# Fitting a minibinder to the protease Prp

An asparagine sits amid the isoleucines, leucines and alanines of a helix on Prp, a ribosomal processing cysteine protease from Tissierellales. This polar spot on a greasy surface lay at the centre of the site covered by an 82-residue minibinder.

Target sequence: MIKVKILRNSEGGIVGYNVEGHSGYSRKGRDIVCAAVSILTQNSLIALHEVCGVDEENIKYYIDDKEGILKVLLQGNLNEVQRNNVYIVLSTMELGIKNLMESYPENVRLEDEEV

Starting binder: QEESEREAIRSVLRSALIAFRANYVADERSGGGGSEEFLKLIRKLREAIENIDSFDEEEIAEALSDLASSFREFLLAYRFRR

A model of the two together, with the target as the first chain:
Amino acid sequence: MIKVKILRNSEGGIVGYNVEGHSGYSRKGRDIVCAAVSILTQNSLIALHEVCGVDEENIKYYIDDKEGILKVLLQGNLNEVQRNNVYIVLSTMELGIKNLMESYPENVRLEDEEV
Amino acid sequence: QEESEREAIRSVLRSALIAFRANYVADERSGGGGSEEFLKLIRKLREAIENIDSFDEEEIAEALSDLASSFREFLLAYRFRR
Repeated sequence: MIKVKILRNSEGGIVGYNVEGHSGYSRKGRDIVCAAVSILTQNSLIALHEVCGVDEENIKYYIDDKEGILKVLLQGNLNEVQRNNVYIVLSTMELGIKNLMESYPENVRLEDEEV
Repeated sequence: QEESEREAIRSVLRSALIAFRANYVADERSGGGGSEEFLKLIRKLREAIENIDSFDEEEIAEALSDLASSFREFLLAYRFRR
């Protein structure tokens, strides 16, 4: 089971996300569910800097390939434009995860967490 | 539910291509150098989308694994570009 957590502040804005675990889906040692989640979540990390304009110093992230971990947390004061762009980008990622979860309900879980 | 699974994968790839093209355009506007790495990954995404209907399950798995590795390599190399 891969767990994707969307991290929200008290105002409902998205401030980060965590990806943990292994899908448990394997055919001949190939985990297409893990690969699909990785594509969505890593692409979104790039977009936080490139599309949303969030400075690298305000993007805290941690990757551990052996444990299947990607953790992303936005820090510092983002302006209104940055916050709106982050919300759109990460909501689009969330939609992609929801679509994947509809076809792989035993392999992917999507959760919200208030921070 | 093989067709439902293929549609979910197709949706993932389309979403990734749209977002990554936006990343490329944003990088170009900021003077990031319009790197070959962006275009190479965009090409891989487009090719996967164009061929996914003809792929069997093993080919889908291989294509997604290759893409995921390519994104990982891009992410690790990219953070050093300024």

All structures and binding effects here were computed, so experiments might tell a different story.

The binder's first and third helices lay across Prp's Asn43 and its hydrophobic neighbours, with Prp's acidic Glu50 and Asp65 at the margins. Each candidate carried one or more mutations of the parent, meaning the best binder design up to that point.

## Val12 to Tyr

Changing Val12 to Tyr gave a far poorer predicted binder. In the first helix, valine had rested against Prp's Ala36 and Leu40, whereas the tyrosine candidate could not be placed reliably. The ring was probably too large for that space.

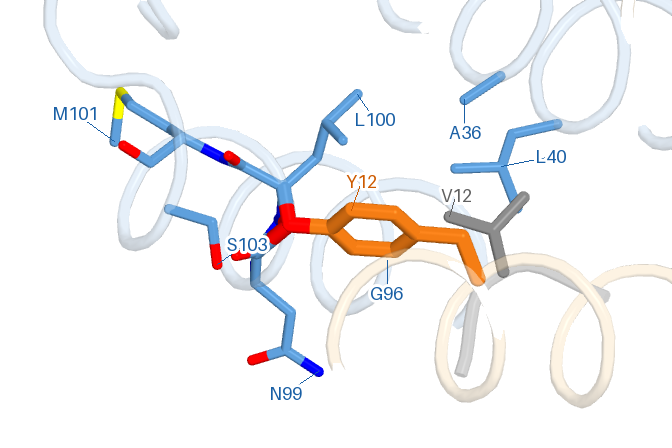
Val12 to Tyr, with the old side chain in gray, the new one in orange and target residues, including Ala36, Leu40 and Leu100, in blue. The close-ups each come from a single predicted structure, whose polar contacts are dashed; only those that persist from model to model count as bonds in the text.

## Ile60 to Val

Trimming Ile60 to Val left predicted affinity essentially unchanged, and the parent stayed. Both side chains only grazed Prp's Ile32 from the third helix, so the missing carbon had apparently contributed little.

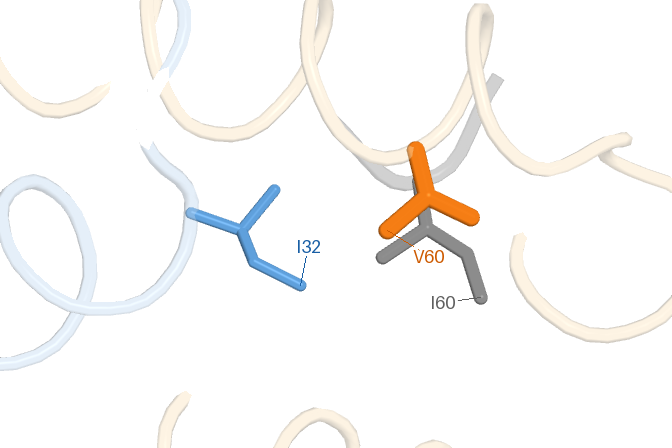
Ile60 to Val, shown with Prp's Ile32.

## Ala16 to Glu

The predicted effect of Ala16 to Glu was negative. Alanine had sat close enough to Prp's Asn43 for a backbone hydrogen bond, but no dependable binding arrangement emerged with glutamate. A longer, charged side chain may have lacked both room and access to water there.

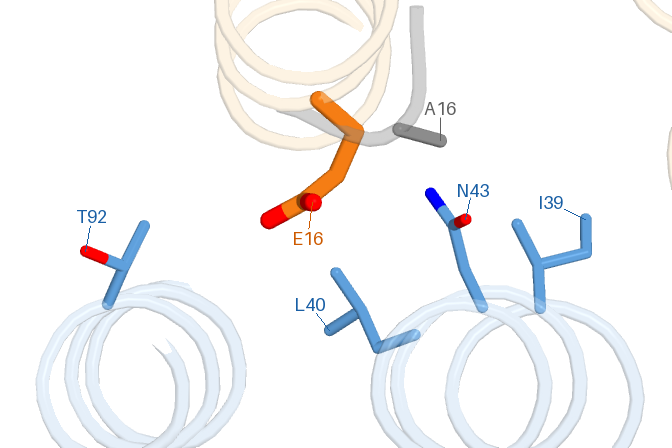
Ala16 to Glu, overlaid on the parent's pose, with Prp's Ile39, Leu40, Asn43 and Thr92.

## Ser4 to Gln and Leu64 to Met

With Ser4 to Gln and Leu64 to Met, the candidate outperformed the parent in silico. Leu64 had leaned on Prp's Ile32, while the longer, flexible methionine reached Ala35, Ala36 and Ile39. The binder's Ile9 and Ala61 now met Ile32 instead. Gln4 kept a backbone hydrogen bond to Prp's Ser103 but lost serine's additional bond.

Fuller coverage of the hydrophobic patch was a plausible explanation, although neither mutation was tested alone. Both were carried forward.

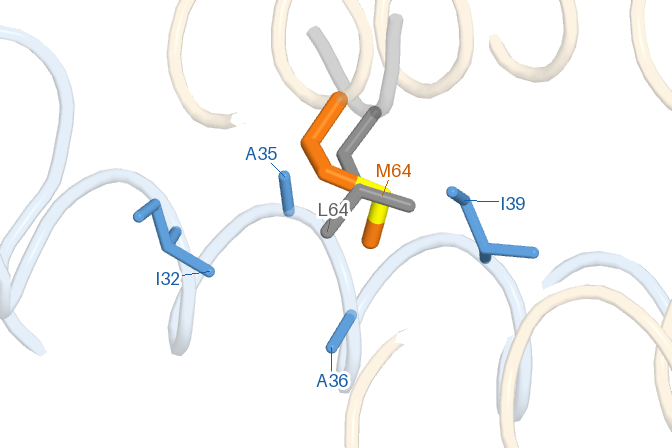
Leu64 to Met beside Prp's Ile32, Ala35, Ala36 and Ile39.

## Arg72 to Met, Phe74 to Leu and Arg81 to Ser

Predicted affinity fell sharply with Arg72 to Met, Phe74 to Leu and Arg81 to Ser. Methionine still touched Prp's Asp65 but could not replace arginine's salt bridge to it. Leu74 stayed on Prp's Ile46, and Ser81, in the tail, only brushed the target. The binder's Asn23 also lost its hydrogen bonds to Asn43. These polar losses may have mattered, but no single mutation could be blamed.

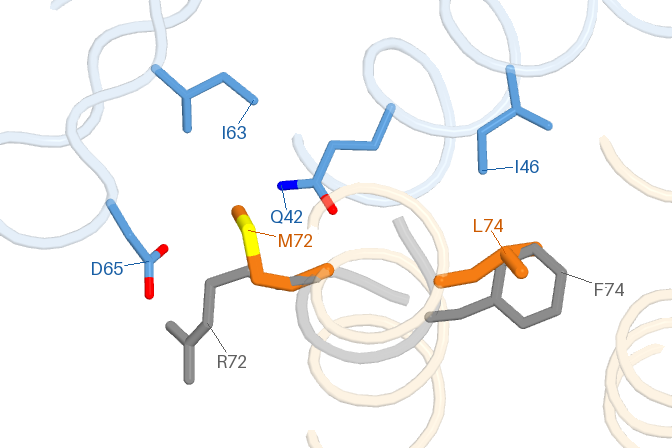
Arg72 to Met and Phe74 to Leu, with Prp's Gln42, Ile46, Ile63 and Asp65.

## Leu76 to Lys

Mutating Leu76 to Lys produced a better predicted binder. Leucine, late in the third helix, had made no lasting contact with Prp, whereas lysine formed a salt bridge with its Asp65. In the binder's tail, Tyr78 and Phe80 also gained contacts with Prp's Ile46 and Ile59, respectively. Complementary charge seemed to put an idle position to work, and Lys76 joined the parent.

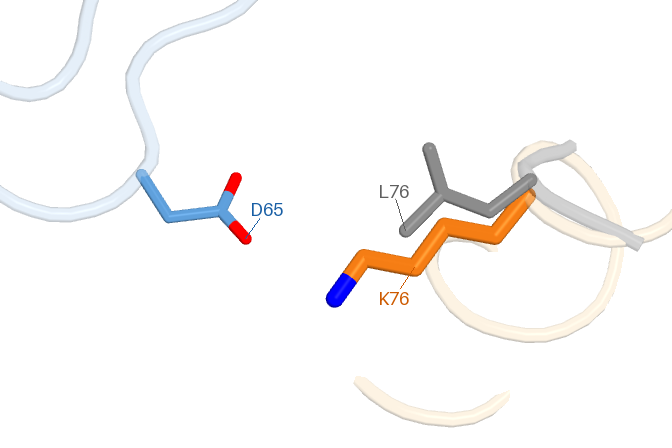
Leu76 to Lys, shown with Prp's Asp65.

## Glu5 to Met, Ala19 to Leu and Phe71 to Leu

Together, Glu5 to Met, Ala19 to Leu and Phe71 to Leu had a neutral predicted effect and were not kept. Met5 lay against Prp's Tyr104 as glutamate had. Leu19 settled onto Prp's Asn43 and Ala47, where alanine had hardly reached Asn43. Leu71 added Prp's Gln42 to its neighbours, while the binder's Ala26 and Arg72 each lost an interaction. Gains and losses may have cancelled.

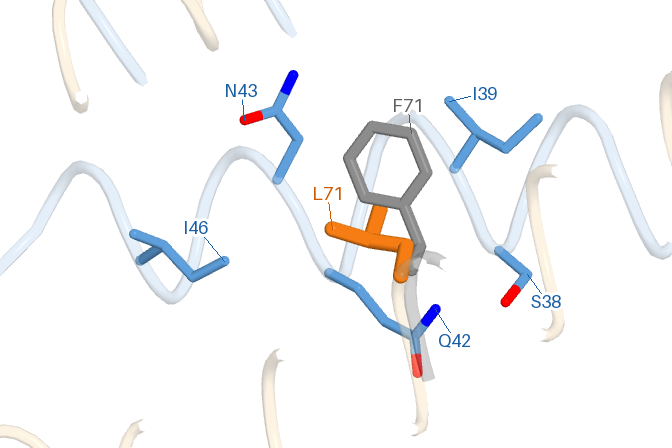
Phe71 to Leu among Prp's Ser38, Ile39, Gln42, Asn43 and Ile46.

## Ala61 to Gly, Met64 to Ile and Arg72 to Phe

The candidate bearing Ala61 to Gly, Met64 to Ile and Arg72 to Phe badly underperformed in silico. Its position on Prp was uncertain, leaving no new contacts to interpret. Glycine tends to loosen helices, branched isoleucine might not match methionine's reach toward Prp's Ile39, and phenylalanine removed a charge near Prp's Asp65. Any of these could have contributed.

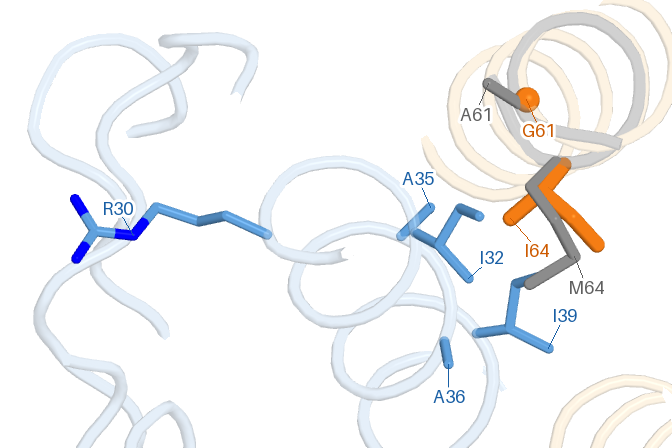
Met64 to Ile and Ala61 to Gly, with Prp's Arg30, Ile32, Ala35, Ala36 and Ile39.

## Glu5 to Ile and Arg81 to Tyr

After Glu5 to Ile and Arg81 to Tyr, predicted affinity fell. Ile5 only skimmed Prp's Tyr104, on which glutamate had rested, and Tyr81 lost arginine's faint contact with Prp's His49 and Glu56. The binder shifted, gaining packing through Ala16 and Phe20 but breaking the hydrogen bonds from its Asn23 to Asn43. Peripheral mutations thus appeared able to disturb the centre.

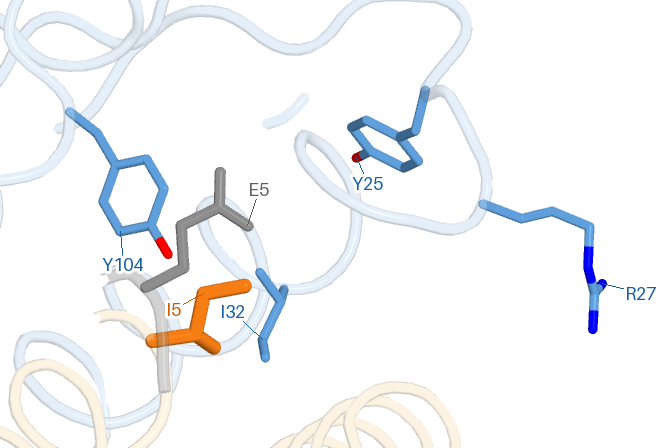
Glu5 to Ile, with Prp's Tyr25, Arg27, Ile32 and Tyr104.

## Ala19 to Leu, Asn23 to Glu and Ala61 to Leu

Combining Ala19 to Leu, Asn23 to Glu and Ala61 to Leu made a far better predicted binder. Both alanines had scarcely reached the target. Now Leu19 covered Prp's Asn43 and Ala47, and Leu61 pressed against its Arg30, Asp31 and Ile32. Glu23 gave up the hydrogen bonds to Asn43, but bonded to the backbone of Ala47 and touched Prp's Val51.

The leucines plausibly filled gaps while suiting their helices, although this candidate could not separate the three effects. It became the parent.

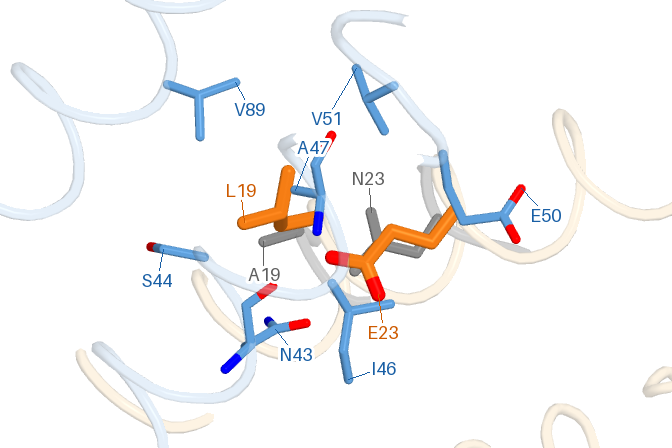
Asn23 to Glu and Ala19 to Leu, with Prp residues including Asn43, Ala47, Glu50 and Val51.

## Phe71 to Leu

On its own, Phe71 to Leu had a negative predicted effect. Leucine retained contact with Prp's Ile39 and Asn43 and added Gln42, but the binder's Phe20 came away from Asn43 and its Met64 from Ala35. The broad aromatic ring may have supported the surrounding packing. A similar cost could have masked a benefit when this mutation first accompanied Leu19.

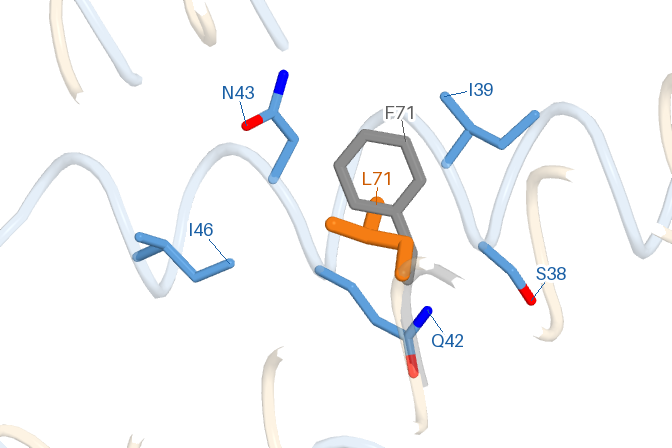
Phe71 to Leu, with Prp residues including Ile39, Gln42 and Asn43.

## Phe20 to Thr

Switching Phe20 to Thr made little difference to predicted affinity, so phenylalanine stayed. Threonine offered Prp's Asn43 a hydrogen bond in place of ring packing. Elsewhere, contacts formed with Prp's Ile39, Gln42 and Ile46 while others with Glu50 and Ala35 disappeared, suggesting a roughly even trade.

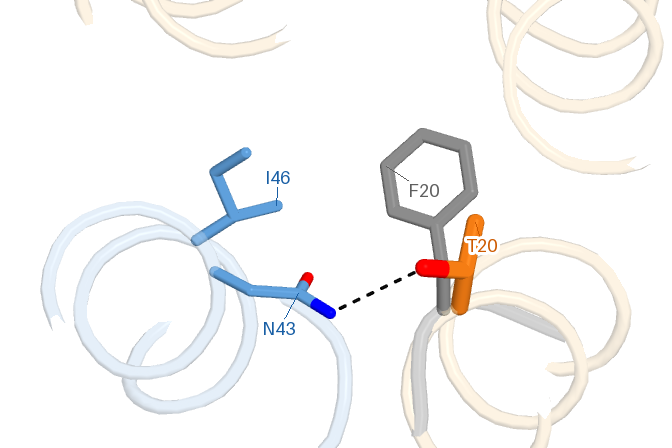
Phe20 to Thr beside Prp's Asn43 and Ile46.

## Phe71 to Leu and Phe74 to Tyr

Pairing Phe71 to Leu with Phe74 to Tyr yielded a much poorer predicted binder. Position 71 lost touch with Prp's Asn43, while Tyr74 remained on Ile46. The binder gained packing at Prp's Ile39, but its Ala26, Asp27 and Tyr78 lost interactions with Glu50, suggesting that this edge of the interface had loosened.

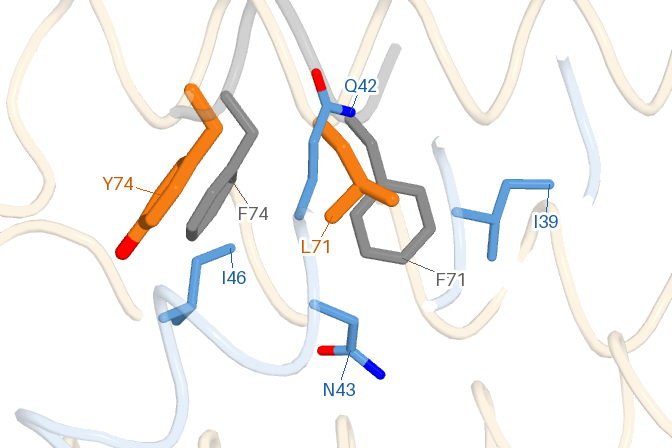
Phe71 to Leu and Phe74 to Tyr, with Prp's Ile39, Gln42, Asn43 and Ile46.

## Leu61 to Thr, Met64 to Tyr and Phe80 to Leu

For Leu61 to Thr, Met64 to Tyr and Phe80 to Leu, the predicted effect was strongly negative. No trustworthy placement was found. In the parent, Leu61 and Met64 had covered the patch around Prp's Ile32, and Phe80 had nestled among its Leu45, His49, Glu56, Ile59 and Tyr61. Shrinking two side chains and making another bulkier may have spoiled either patch, or both.

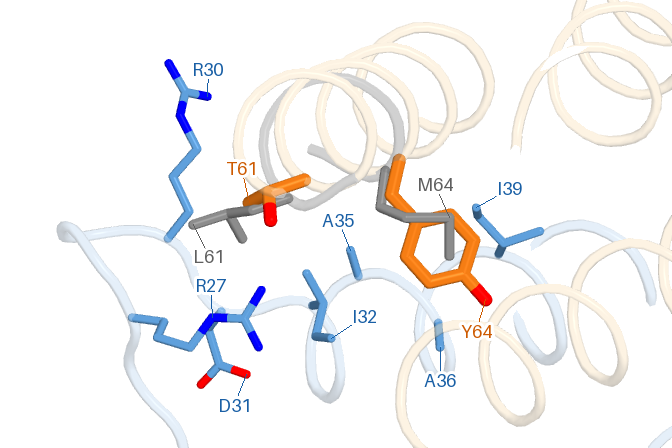
Met64 to Tyr and Leu61 to Thr, with Prp residues including Arg30, Ile32, Ala35 and Ile39.

## Phe74 to Tyr

With only Phe74 to Tyr, the candidate underperformed in silico. Both rings lay against Prp's Ile46, so the contacts did not explain the decline. It was smaller than when Leu71 was also present, consistent with each mutation carrying its own cost.

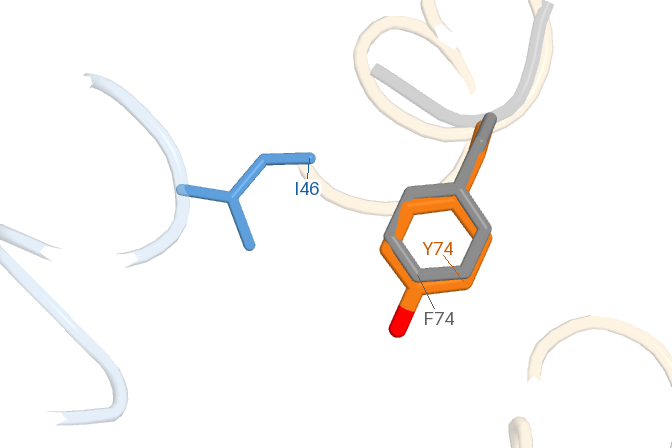
Phe74 to Tyr beside Prp's Ile46.

## Glu23 to Asn

Reverting Glu23 to Asn left predicted affinity about level, and the parent kept glutamate. Asparagine restored the hydrogen bonds to Prp's Asn43 and still bonded to the backbone of Ala47, though it no longer touched Val51. Since either residue served, the earlier large gain probably came from Leu19, Leu61 or both.

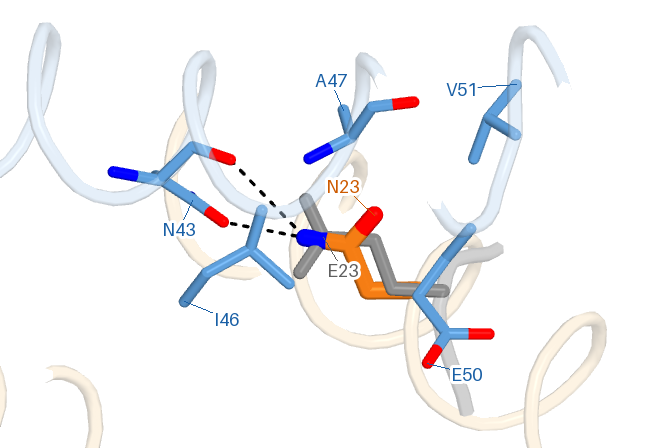
Glu23 to Asn, with Prp's Asn43, Ile46, Ala47, Glu50 and Val51.

## Asp27 to Arg

The Asp27 to Arg candidate roughly matched the parent in silico and was not adopted. Aspartate had placed a negative charge near Prp's Glu50, and arginine made a salt bridge there instead. However, the backbone hydrogen bond to Glu50 vanished, as did the bond from the binder's Tyr78 to Prp's His49, perhaps offsetting the attraction.

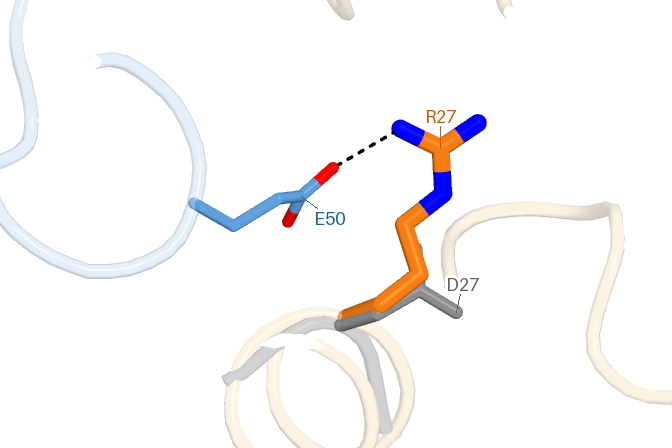
Asp27 to Arg, shown with Prp's Glu50.

## The final design

The best design carried Ser4 to Gln, Ala19 to Leu, Asn23 to Glu, Ala61 to Leu, Leu64 to Met and Leu76 to Lys. It was a far better predicted binder than the starting design, with a confidently modelled interface.

Final sequence: QEEQEREAIRSVLRSALILFRAEYVADERSGGGGSEEFLKLIRKLREAIENIDSFDEEEILEAMSDLASSFREFLKAYRFRR

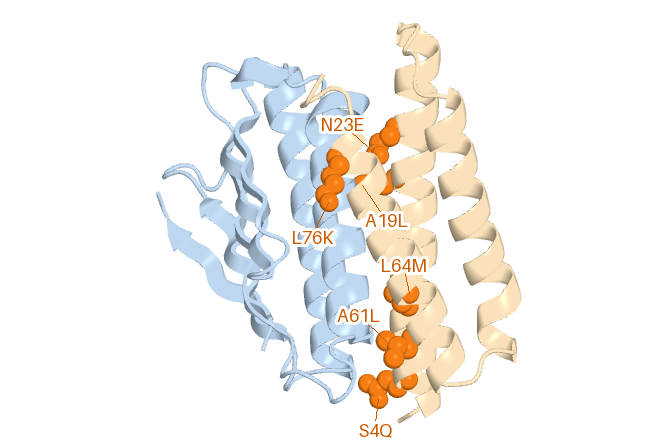
The final complex, with Prp in pale blue, the binder in pale orange and the mutated side chains as orange spheres.

## What Prp wants from a binder

The predictions favored closely fitted hydrophobic side chains along Prp's helix from Ile32 to Ala47. On the binder, that meant compact Val12 and Ala16, flexible Met64, and leucines at 19 and 61, although the evidence for those last three came from combined mutations. Phenylalanine was preferred at 71, over Prp's Ile39 and Asn43, and at 74, over its Ile46. The binder's Leu75, Tyr78 and Phe80 extended the interface but were never tested individually.

Positive charge was favored near Prp's Asp65, clearly for Lys76 and more tentatively for Arg72, whereas a new salt bridge to Prp's Glu50 brought no net gain. Around Asn43 there was some freedom, with Phe or Thr tolerated at binder position 20 and Asn or Glu at 23.

The predictions argued against a bulky ring at 12, glutamate at 16, leucine at 71 and tyrosine at 74, and against combinations that replaced Met64 while shrinking position 61 or that removed Arg72.